# Minibinder mutations against an Acidithiobacillus ImmA/IrrE family metallo-endopeptidase

Target sequence: MFMPDKARLWQIRNAAQELRLAAGVVGQTMLPLNTIADFLQFRITLFQPQENNKEISGAIDYPQRIIHINSLDNVGRQRFTISHEFGHMLVHSEYQDEPGWVYDFRLPDVNHKKSIREQEADLFAAELLMPIELLREQLDINAGNLQAVANAFQVSMEALRYRLDFLNLELWSIKTTILKKFKPGQRPNDGII

Starting binder, 82 residues: MSSIKEAARRAARYVKEKAPGKSRSEVSRLIVEAVQKVLADDDDDDDDDDDEAIKTIAQEMAEELGVNPLSIIIDLIEVLSR

Modelled complex:
Amino acid sequence: MFMPDKARLWQIRNAAQELRLAAGVVGQTMLPLNTIADFLQFRITLFQPQENNKEISGAIDYPQRIIHINSLDNVGRQRFTISHEFGHMLVHSEYQDEPGWVYDFRLPDVNHKKSIREQEADLFAAELLMPIELLREQLDINAGNLQAVANAFQVSMEALRYRLDFLNLELWSIKTTILKKFKPGQRPNDGII
Amino acid sequence: MSSIKEAARRAARYVKEKAPGKSRSEVSRLIVEAVQKVLADDDDDDDDDDDEAIKTIAQEMAEELGVNPLSIIIDLIEVLSR
Repeated sequence: MFMPDKARLWQIRNAAQELRLAAGVVGQTMLPLNTIADFLQFRITLFQPQENNKEISGAIDYPQRIIHINSLDNVGRQRFTISHEFGHMLVHSEYQDEPGWVYDFRLPDVNHKKSIREQEADLFAAELLMPIELLREQLDINAGNLQAVANAFQVSMEALRYRLDFLNLELWSIKTTILKKFKPGQRPNDGII
Repeated sequence: MSSIKEAARRAARYVKEKAPGKSRSEVSRLIVEAVQKVLADDDDDDDDDDDEAIKTIAQEMAEELGVNPLSIIIDLIEVLSR
């Protein structure tokens, strides 16, 4: 898991927040993805994979404005794939000019190198499905029952773990700020006279 | 002798006392100030323990406040990452 720089992180996060605002779904814990697709003027359809393409999680037909989603994936995975495709639309706008289908493979949860663009789309999907204010609320309501939190968002446990792992990475990135905001005079010999 | 856990519990009780009538964002700032104060009072220059100290404080404060420890982590991120 990578950490984008601060400006890029906020660009991705703001894009997700602005999409919720524009589609009129800011406070909805179970995000109505068809409402967002309608706002973007895209249709969401399911496809039945054949044996030789079972690993394809989704595809975007930009000319027809259709998102195709693997019907064999569970609902939580389907919702994450749809949100990942919204990420490409919002933060990788150069894809909108593709003359054909753009395929996405949602790889197994293994440690292999994803492109930066794929990782940004995953981050967008997590931010869109689980915005930090709603996540805090659900964590508190459900007394740390993470399955109940995942159910509230209608996401898989894998998606929730991705979101929480990113929070831990984000915490690490601000560690020096946590420590450096001490008031002068609370620490001898810190050199702040 | 005051442990970091005891200091965190005292800080959480202070936050709980001051929280009524405040917005959620004001409470988040109180929580973050409390975390930083506990860290400042217990600083021993061992940088390897800072991660553990932050998480211990979050755990103890969360228990006292009746919230998830990750909620304290979120407060730190939201207040300090802007």

The site on the endopeptidase was mostly helical. It combined a hydrophobic surface (Ile132, Leu135, Leu139, Leu167, Leu171, Trp172, Ile178 and Leu179) with charged residues, including Arg136, Asp140 and Lys175. The binder met it mainly through helix 4, with further contacts from helices 2 and 3 and the loop before helix 4.

All structures and effects described here came from computational prediction, not measurement. Each trial mutated the reference, meaning the best design up to that point, and was compared with it. Mutations came in pairs, so their individual effects could not be separated.

## Trial 1: Ser28 to Tyr and Arg82 to Trp

With Ser28 changed to Tyr and Arg82 to Trp, the binder scored far below the reference. Ser28 in helix 2 had only grazed target Arg136, while the terminal Arg82 had rested on target Trp10. The variant could not be placed reliably, leaving it unknown whether either aromatic ring fitted.

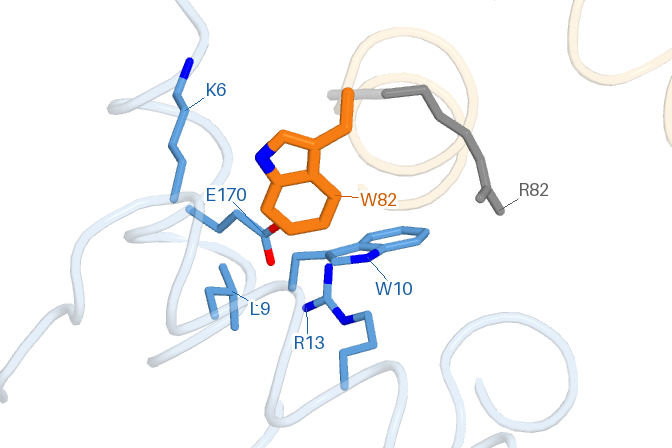
Arg82 to Trp near target Trp10 and Glu170, with the old side chain in gray, the new one in orange and target residues in blue. Here and below, any dashes link polar atoms that lie close in one sampled model; only those that persist from model to model count as bonds in the text.

## Trial 2: Ser28 to Asn and Ser71 to Gln

Mutating Ser28 to Asn and Ser71 to Gln was predicted to impair binding severely. Ser71 in helix 4 had hydrogen-bonded to target Asp140. Glutamine can also donate such a bond but may have been too long here, although no dependable pose emerged to show this.

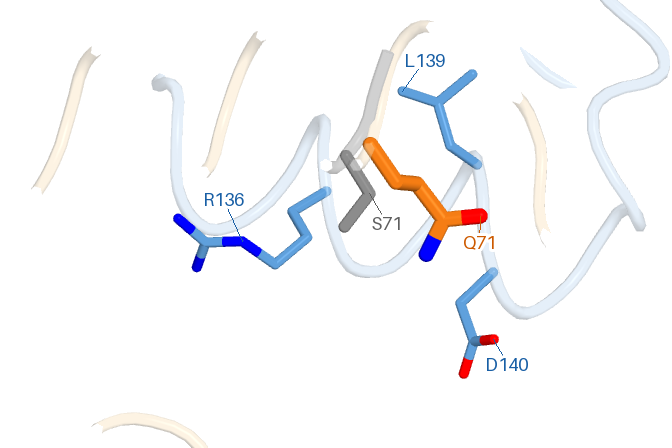
Ser71 to Gln beside target Arg136, Leu139 and Asp140.

## Trial 3: Asn68 to Leu and Ile74 to Trp

The variant combining Asn68 to Leu with Ile74 to Trp ranked far lower. Asn68, in the loop, had touched target Leu139 and bonded to Asp140 through its backbone. Ile74 in helix 4 had nestled among target Ile132, Leu135, Arg136 and Leu167. The new pose was uncertain, but an indole ring plausibly overfilled that enclosed space.

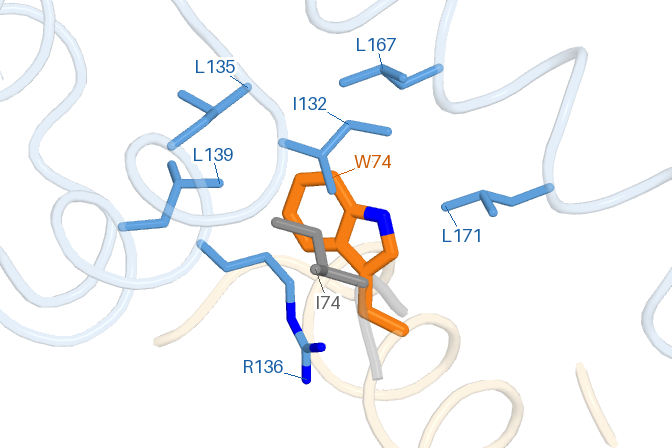
Ile74 to Trp among target Ile132, Leu135, Arg136 and Leu167.

## Trial 4: Asp75 to Met and Leu76 to Asp

Asp75 to Met and Leu76 to Asp came out far behind in the prediction. These helix 4 neighbours had different jobs: Asp75 formed a salt bridge with target Arg136, and Leu76 lay against target Leu171. No trustworthy pose was found. Removing a complementary charge and putting a carboxylate beside a hydrophobic surface could both have been costly.

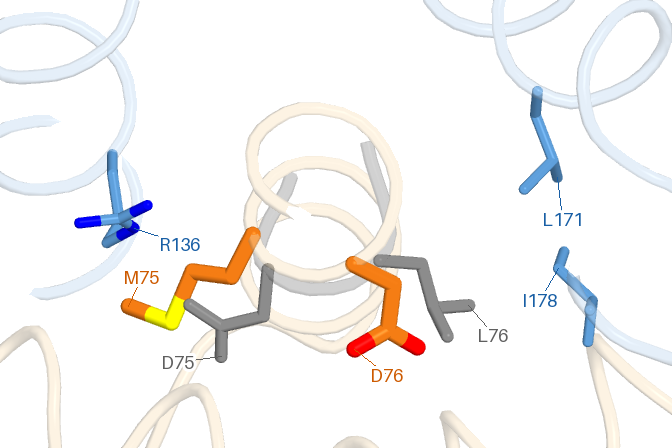
Leu76 to Asp and Asp75 to Met near target Arg136, Leu171 and Ile178, with the variant laid onto the earlier design's pose.

## Trial 5: Val67 to Leu and Ser81 to Gly

Changing Val67 to Leu and Ser81 to Gly was predicted to improve binding, and this variant became the reference. Leu67 in the loop touched target Asp140, as valine had. Gly81, at the end of helix 4, brushed the region around target Trp10 much as serine had.

Elsewhere, binder Arg24 gained a salt bridge with target Asp140, while binder Asn68 reached Ala143 and lost its backbone bond to Asp140. The benefit may therefore have come from neighbouring residues settling differently.

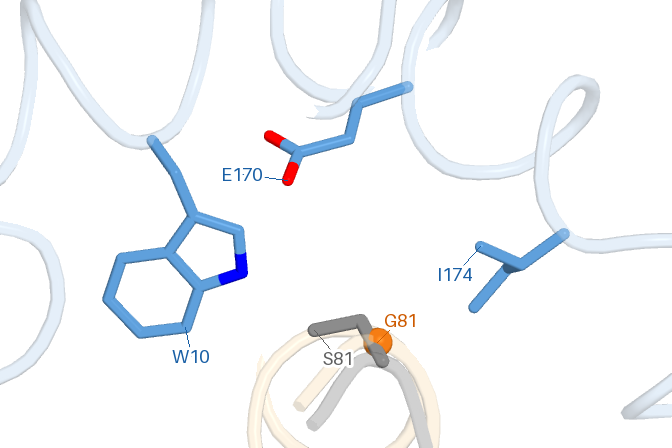
Ser81 to Gly near target Trp10, Glu170 and Ile174.

## Trial 6: Ala11 to Leu and Ser71 to Asn

A binder carrying Ala11 to Leu and Ser71 to Asn was expected to be much weaker. Position 11 in helix 1 had no consistent target contact in either form. Asn71 kept the hydrogen bond to target Asp140 and binder Gly81 gained one to target Trp10, but the loop residues Leu67 and Asn68 lost their packing against the target. As with glutamine, extra bulk at 71 may have crowded this region, though Leu11 could also have disturbed the fold.

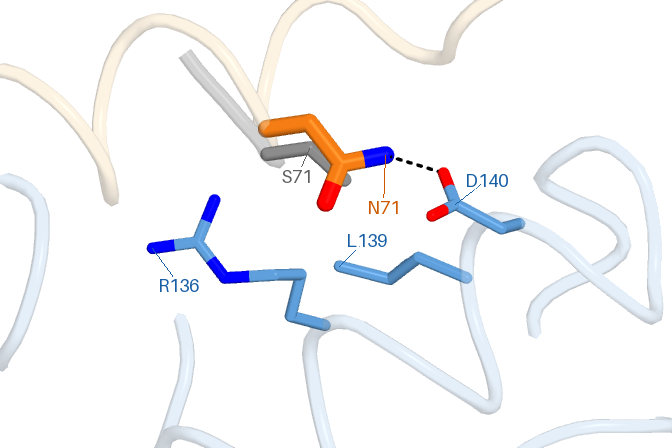
Ser71 to Asn beside target Arg136, Leu139 and Asp140.

## Trial 7: Arg24 to Leu and Gln36 to Lys

Arg24 to Leu with Gln36 to Lys, both in helix 2, scored far below the reference. Arg24 had lain along target Arg136, despite their shared charge, and formed a salt bridge with Asp140. Leucine lost that bridge and hardly reached Arg136. Lys36 touched target Phe182 in place of glutamine's hydrogen bond to the Thr177 backbone. Binder Ile54 and Leu70 also lost hydrophobic contacts, which a new salt bridge from binder Asp50 to target Lys183 apparently did not offset.

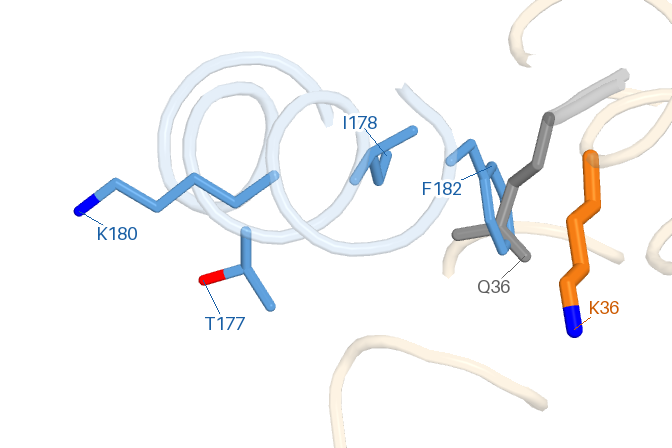
Gln36 to Lys near target Thr177, Ile178 and Phe182.

## Trial 8: Ser28 to Arg and Glu33 to Phe

The design ranked lower with Ser28 mutated to Arg and Glu33 to Phe. Arg28 formed a salt bridge with target Glu133 but brought positive charge close to Arg136, and binder Arg24 lost its packing on Arg136 and its bridge to Asp140. Phe33, also in helix 2, kept glutamate's contact with target Phe182 and exchanged Ile192 for Pro188. Crowding of positive charges may have outweighed the new salt bridge.

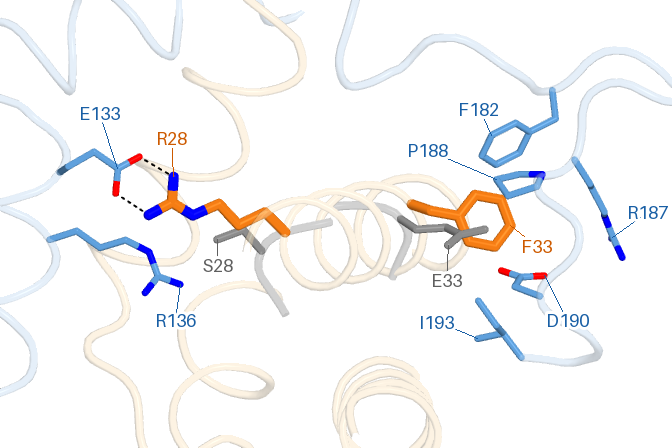
Glu33 to Phe and Ser28 to Arg with target Glu133, Arg136, Phe182 and Pro188.

## Trial 9: Lys55 to Leu and Ile57 to Val

Lys55 to Leu and Ile57 to Val came out ahead in the prediction, and both were carried forward. Neither helix 3 position had made a lasting target contact, and Val57 still made none. Leu55, however, settled against target Trp172, and binder Ile54 gained contact with Leu179. Leucine suits an indole face, so broader hydrophobic coverage was a likely explanation, although an effect of Val57 on the fold remained possible.

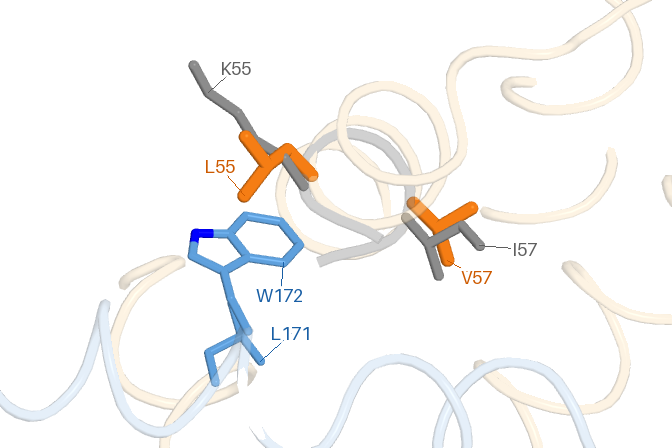
Lys55 to Leu and Ile57 to Val with target Leu171 and Trp172.

## Trial 10: Asp51 to Glu and Ile73 to Leu

The variant with Asp51 changed to Glu and Ile73 to Leu scored above the reference and replaced it. In helix 3, Glu51 retained aspartate's contact with target Trp172 and salt bridge with Lys175, and its longer chain now also lay along that lysine. Leu73 in helix 4 touched target Leu171, as isoleucine had.

Binder Asn68 gained hydrogen bonds to the target's Leu139 backbone and Asp140, and binder Gly81 gained one to Trp10. Both new residues favour helices more than those they replaced, which may have helped too.

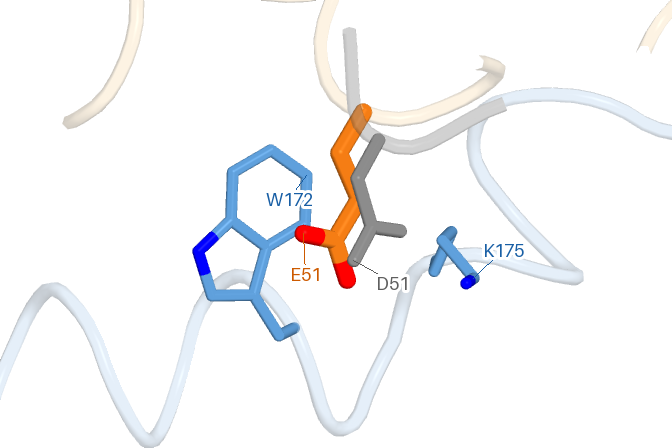
Asp51 to Glu beside target Trp172 and Lys175.

## Trial 11: Ile77 to Met and Leu80 to Ser

Mutating Ile77 to Met and Leu80 to Ser in helix 4 was predicted to impair binding greatly. Met77 still met target Leu167, Glu170 and Leu171, but exchanged Ile132 for Ile174. Ser80 kept contact with target Ile178 and lost Thr177. Binder Leu39 and Ile54 also came away from target Leu179 and Trp172, respectively. A flexible methionine and a small polar serine probably covered this hydrophobic surface less well.

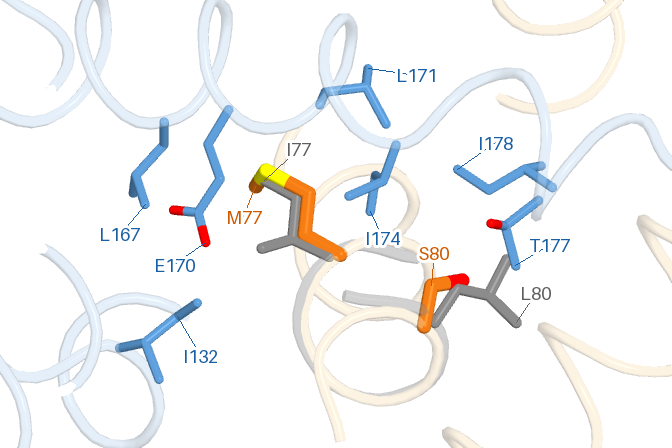
Ile77 to Met and Leu80 to Ser near target Ile132, Leu171, Thr177 and Ile178.

## Trial 12: Glu51 to Trp and Leu76 to Ile

Glu51 to Trp together with Leu76 to Ile ranked far lower. Trp51 touched target Leu171 as well as Trp172 and Lys175, but could not form the salt bridge, and binder Ile54 and Leu55 both lost Trp172. Ile76 kept leucine's contacts with target Leu171 and Ile178. The pattern suggested that the large ring displaced useful neighbours while giving up a charge pair.

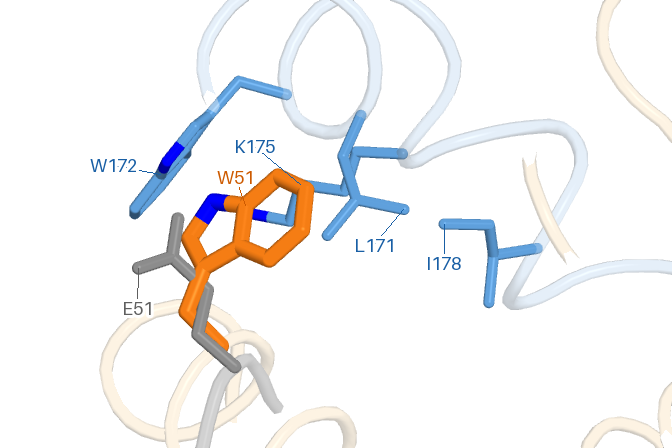
Glu51 to Trp near target Leu171, Trp172 and Lys175.

## Trial 13: Arg24 to Gln and Gln36 to Arg

With Arg24 mutated to Gln and Gln36 to Arg, the binder was expected to be far weaker. Arg36 preserved the hydrogen bond to the target's Thr177 backbone, but Gln24 made no bridge to Asp140 and scarcely met Arg136. The pose shifted, and binder Leu67 lost target Asp140 while binder Glu78 lost its salt bridge with Arg136. As in trial 7, either reduced contact at 24 or a positive charge at 36, near the target's lysines, could have been responsible.

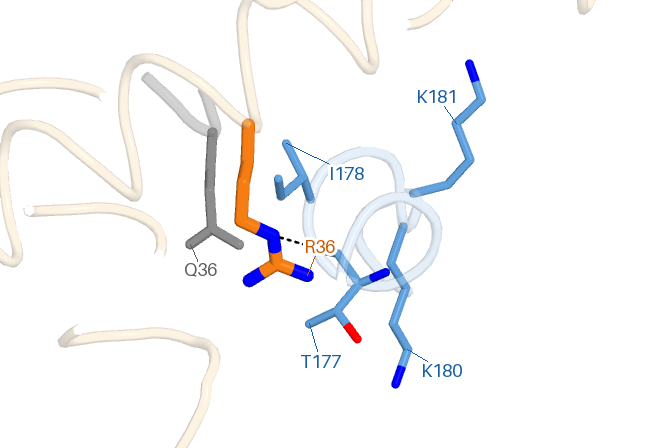
Gln36 to Arg near target Thr177, Lys180 and Lys181.

## Trial 14: Gln36 to Met and Asn68 to Ile

Gln36 to Met and Asn68 to Ile scored about level with the reference, which was retained. Met36 gave up the bond to target Thr177 and leaned on Lys181. Ile68 lost asparagine's hydrogen bonds but kept contact with target Leu139 and added Ala143. Nonpolar contact may have compensated for the missing bonds, which did not appear essential.

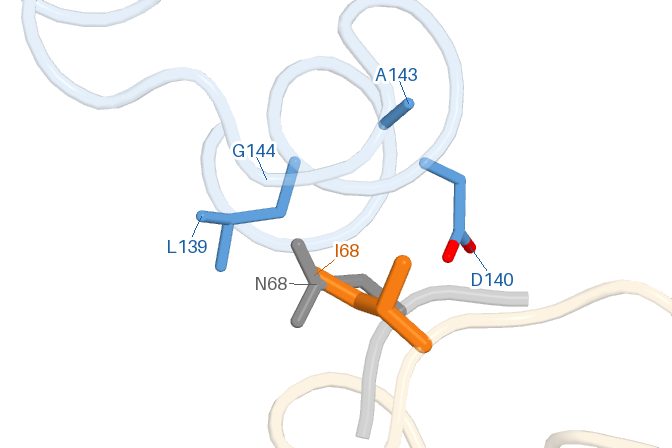
Asn68 to Ile near target Leu139, Asp140 and Ala143.

## Trial 15: Arg24 to Phe and Asn68 to Gln

Predicted binding was essentially unchanged by Arg24 to Phe and Asn68 to Gln, and neither was kept. Phe24 lost the bridge to target Asp140 but stayed against Arg136, where an aromatic ring can pair with the cation without repulsion. Gln68 moved from target Leu139 and Asp140 to Ala143 and Gly144. Binder Glu78 lost its salt bridge, while Ser71 and Asp75 added contacts with target Arg136. Covering Arg136 may thus have mattered more at position 24 than the bridge did.

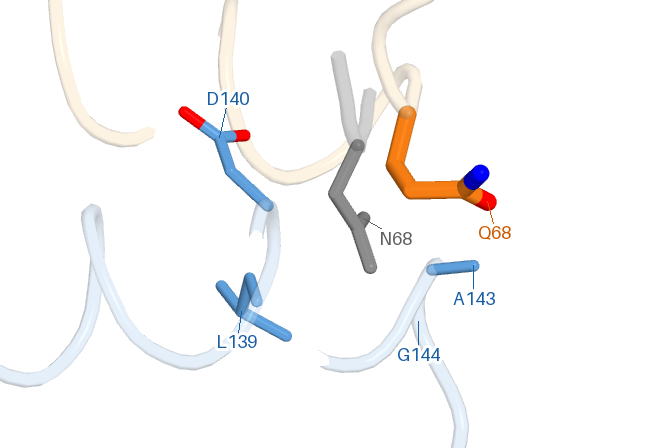
Asn68 to Gln near target Leu139, Asp140, Ala143 and Gly144.

## Trial 16: Asp75 to Glu and Leu76 to Lys

The pairing of Asp75 to Glu with Leu76 to Lys came out far behind in the prediction. Glutamate kept the charge that had paired with target Arg136, though with a longer reach. Lysine put a charge where leucine had covered target Leu171 and Ile178. As in trial 4, charge at 76 was a plausible cause, but the pose was too uncertain to confirm it.

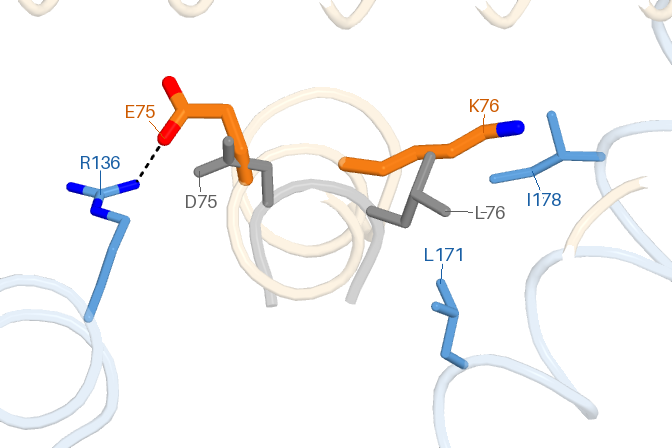
Asp75 to Glu and Leu76 to Lys near target Arg136, Leu171 and Ile178.

## Trial 17: Ile54 to Trp and Asp75 to Val

Changing Ile54 to Trp and Asp75 to Val gave a design that scored far below the reference. Ile54 had fitted among target Trp172, Ile178 and Leu179, whereas tryptophan lay against Leu171 and Lys175. Binder Glu51 lost its salt bridge, and Leu39 and Leu55 lost hydrophobic contacts. Val75 touched target Arg136 without pairing with its charge. Both regions of the interface therefore seemed to suffer.

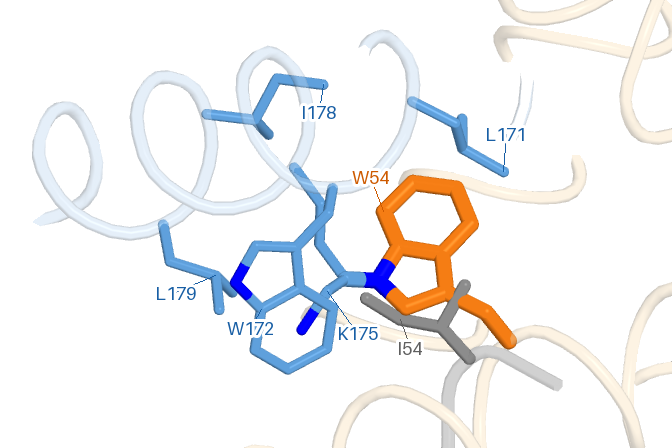
Ile54 to Trp near target Leu171, Trp172, Lys175, Ile178 and Leu179.

## The resulting design

The best design was the reference from trial 10, carrying Asp51 to Glu, Lys55 to Leu, Ile57 to Val, Val67 to Leu, Ile73 to Leu and Ser81 to Gly. It ranked far higher than the starting binder, and its interface was predicted with confidence.

Final sequence: MSSIKEAARRAARYVKEKAPGKSRSEVSRLIVEAVQKVLADDDDDDDDDDEEAILTVAQEMAEELGLNPLSILIDLIEVLGR

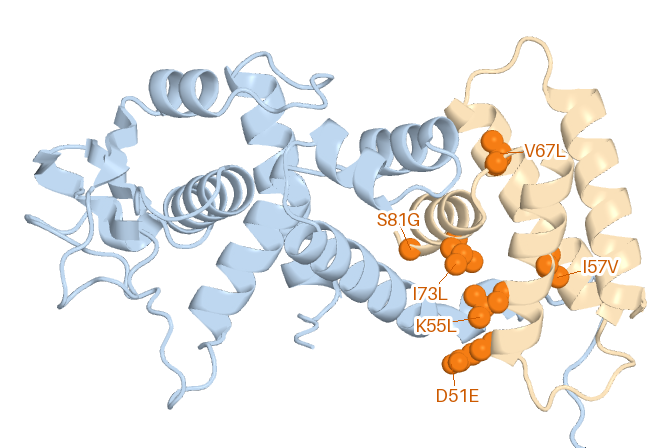
The final complex, with the target in pale blue, the binder in pale orange and side chains that differ from the start as orange spheres.

## What the predictions favoured

The predictions favoured medium-sized aliphatic side chains on the target's hydrophobic surface. In binder helix 4, Leu70, Leu73, Ile74, Leu76, Ile77 and Leu80 covered the region from target Ile132 and Leu139 to Leu171 and Ile178. Binder Leu39, Ile54 and Leu55 extended that coverage to target Trp172 and Leu179.

Around this core, the preferred binder had Glu51 facing target Lys175, Asp75 and Glu78 facing Arg136, and a small Ser71 bonding to Asp140. Position 24 appeared to suit a side chain able to lie against Arg136, either arginine or phenylalanine. Positions 36 and 68 accepted some uncharged alternatives.

The features to avoid, each seen only alongside another mutation, were tryptophan at 51, 54 or 74, a charge at 76, larger residues at 28 or 71, positive charge at 36, replacement of Asp75, and methionine at 77 combined with serine at 80.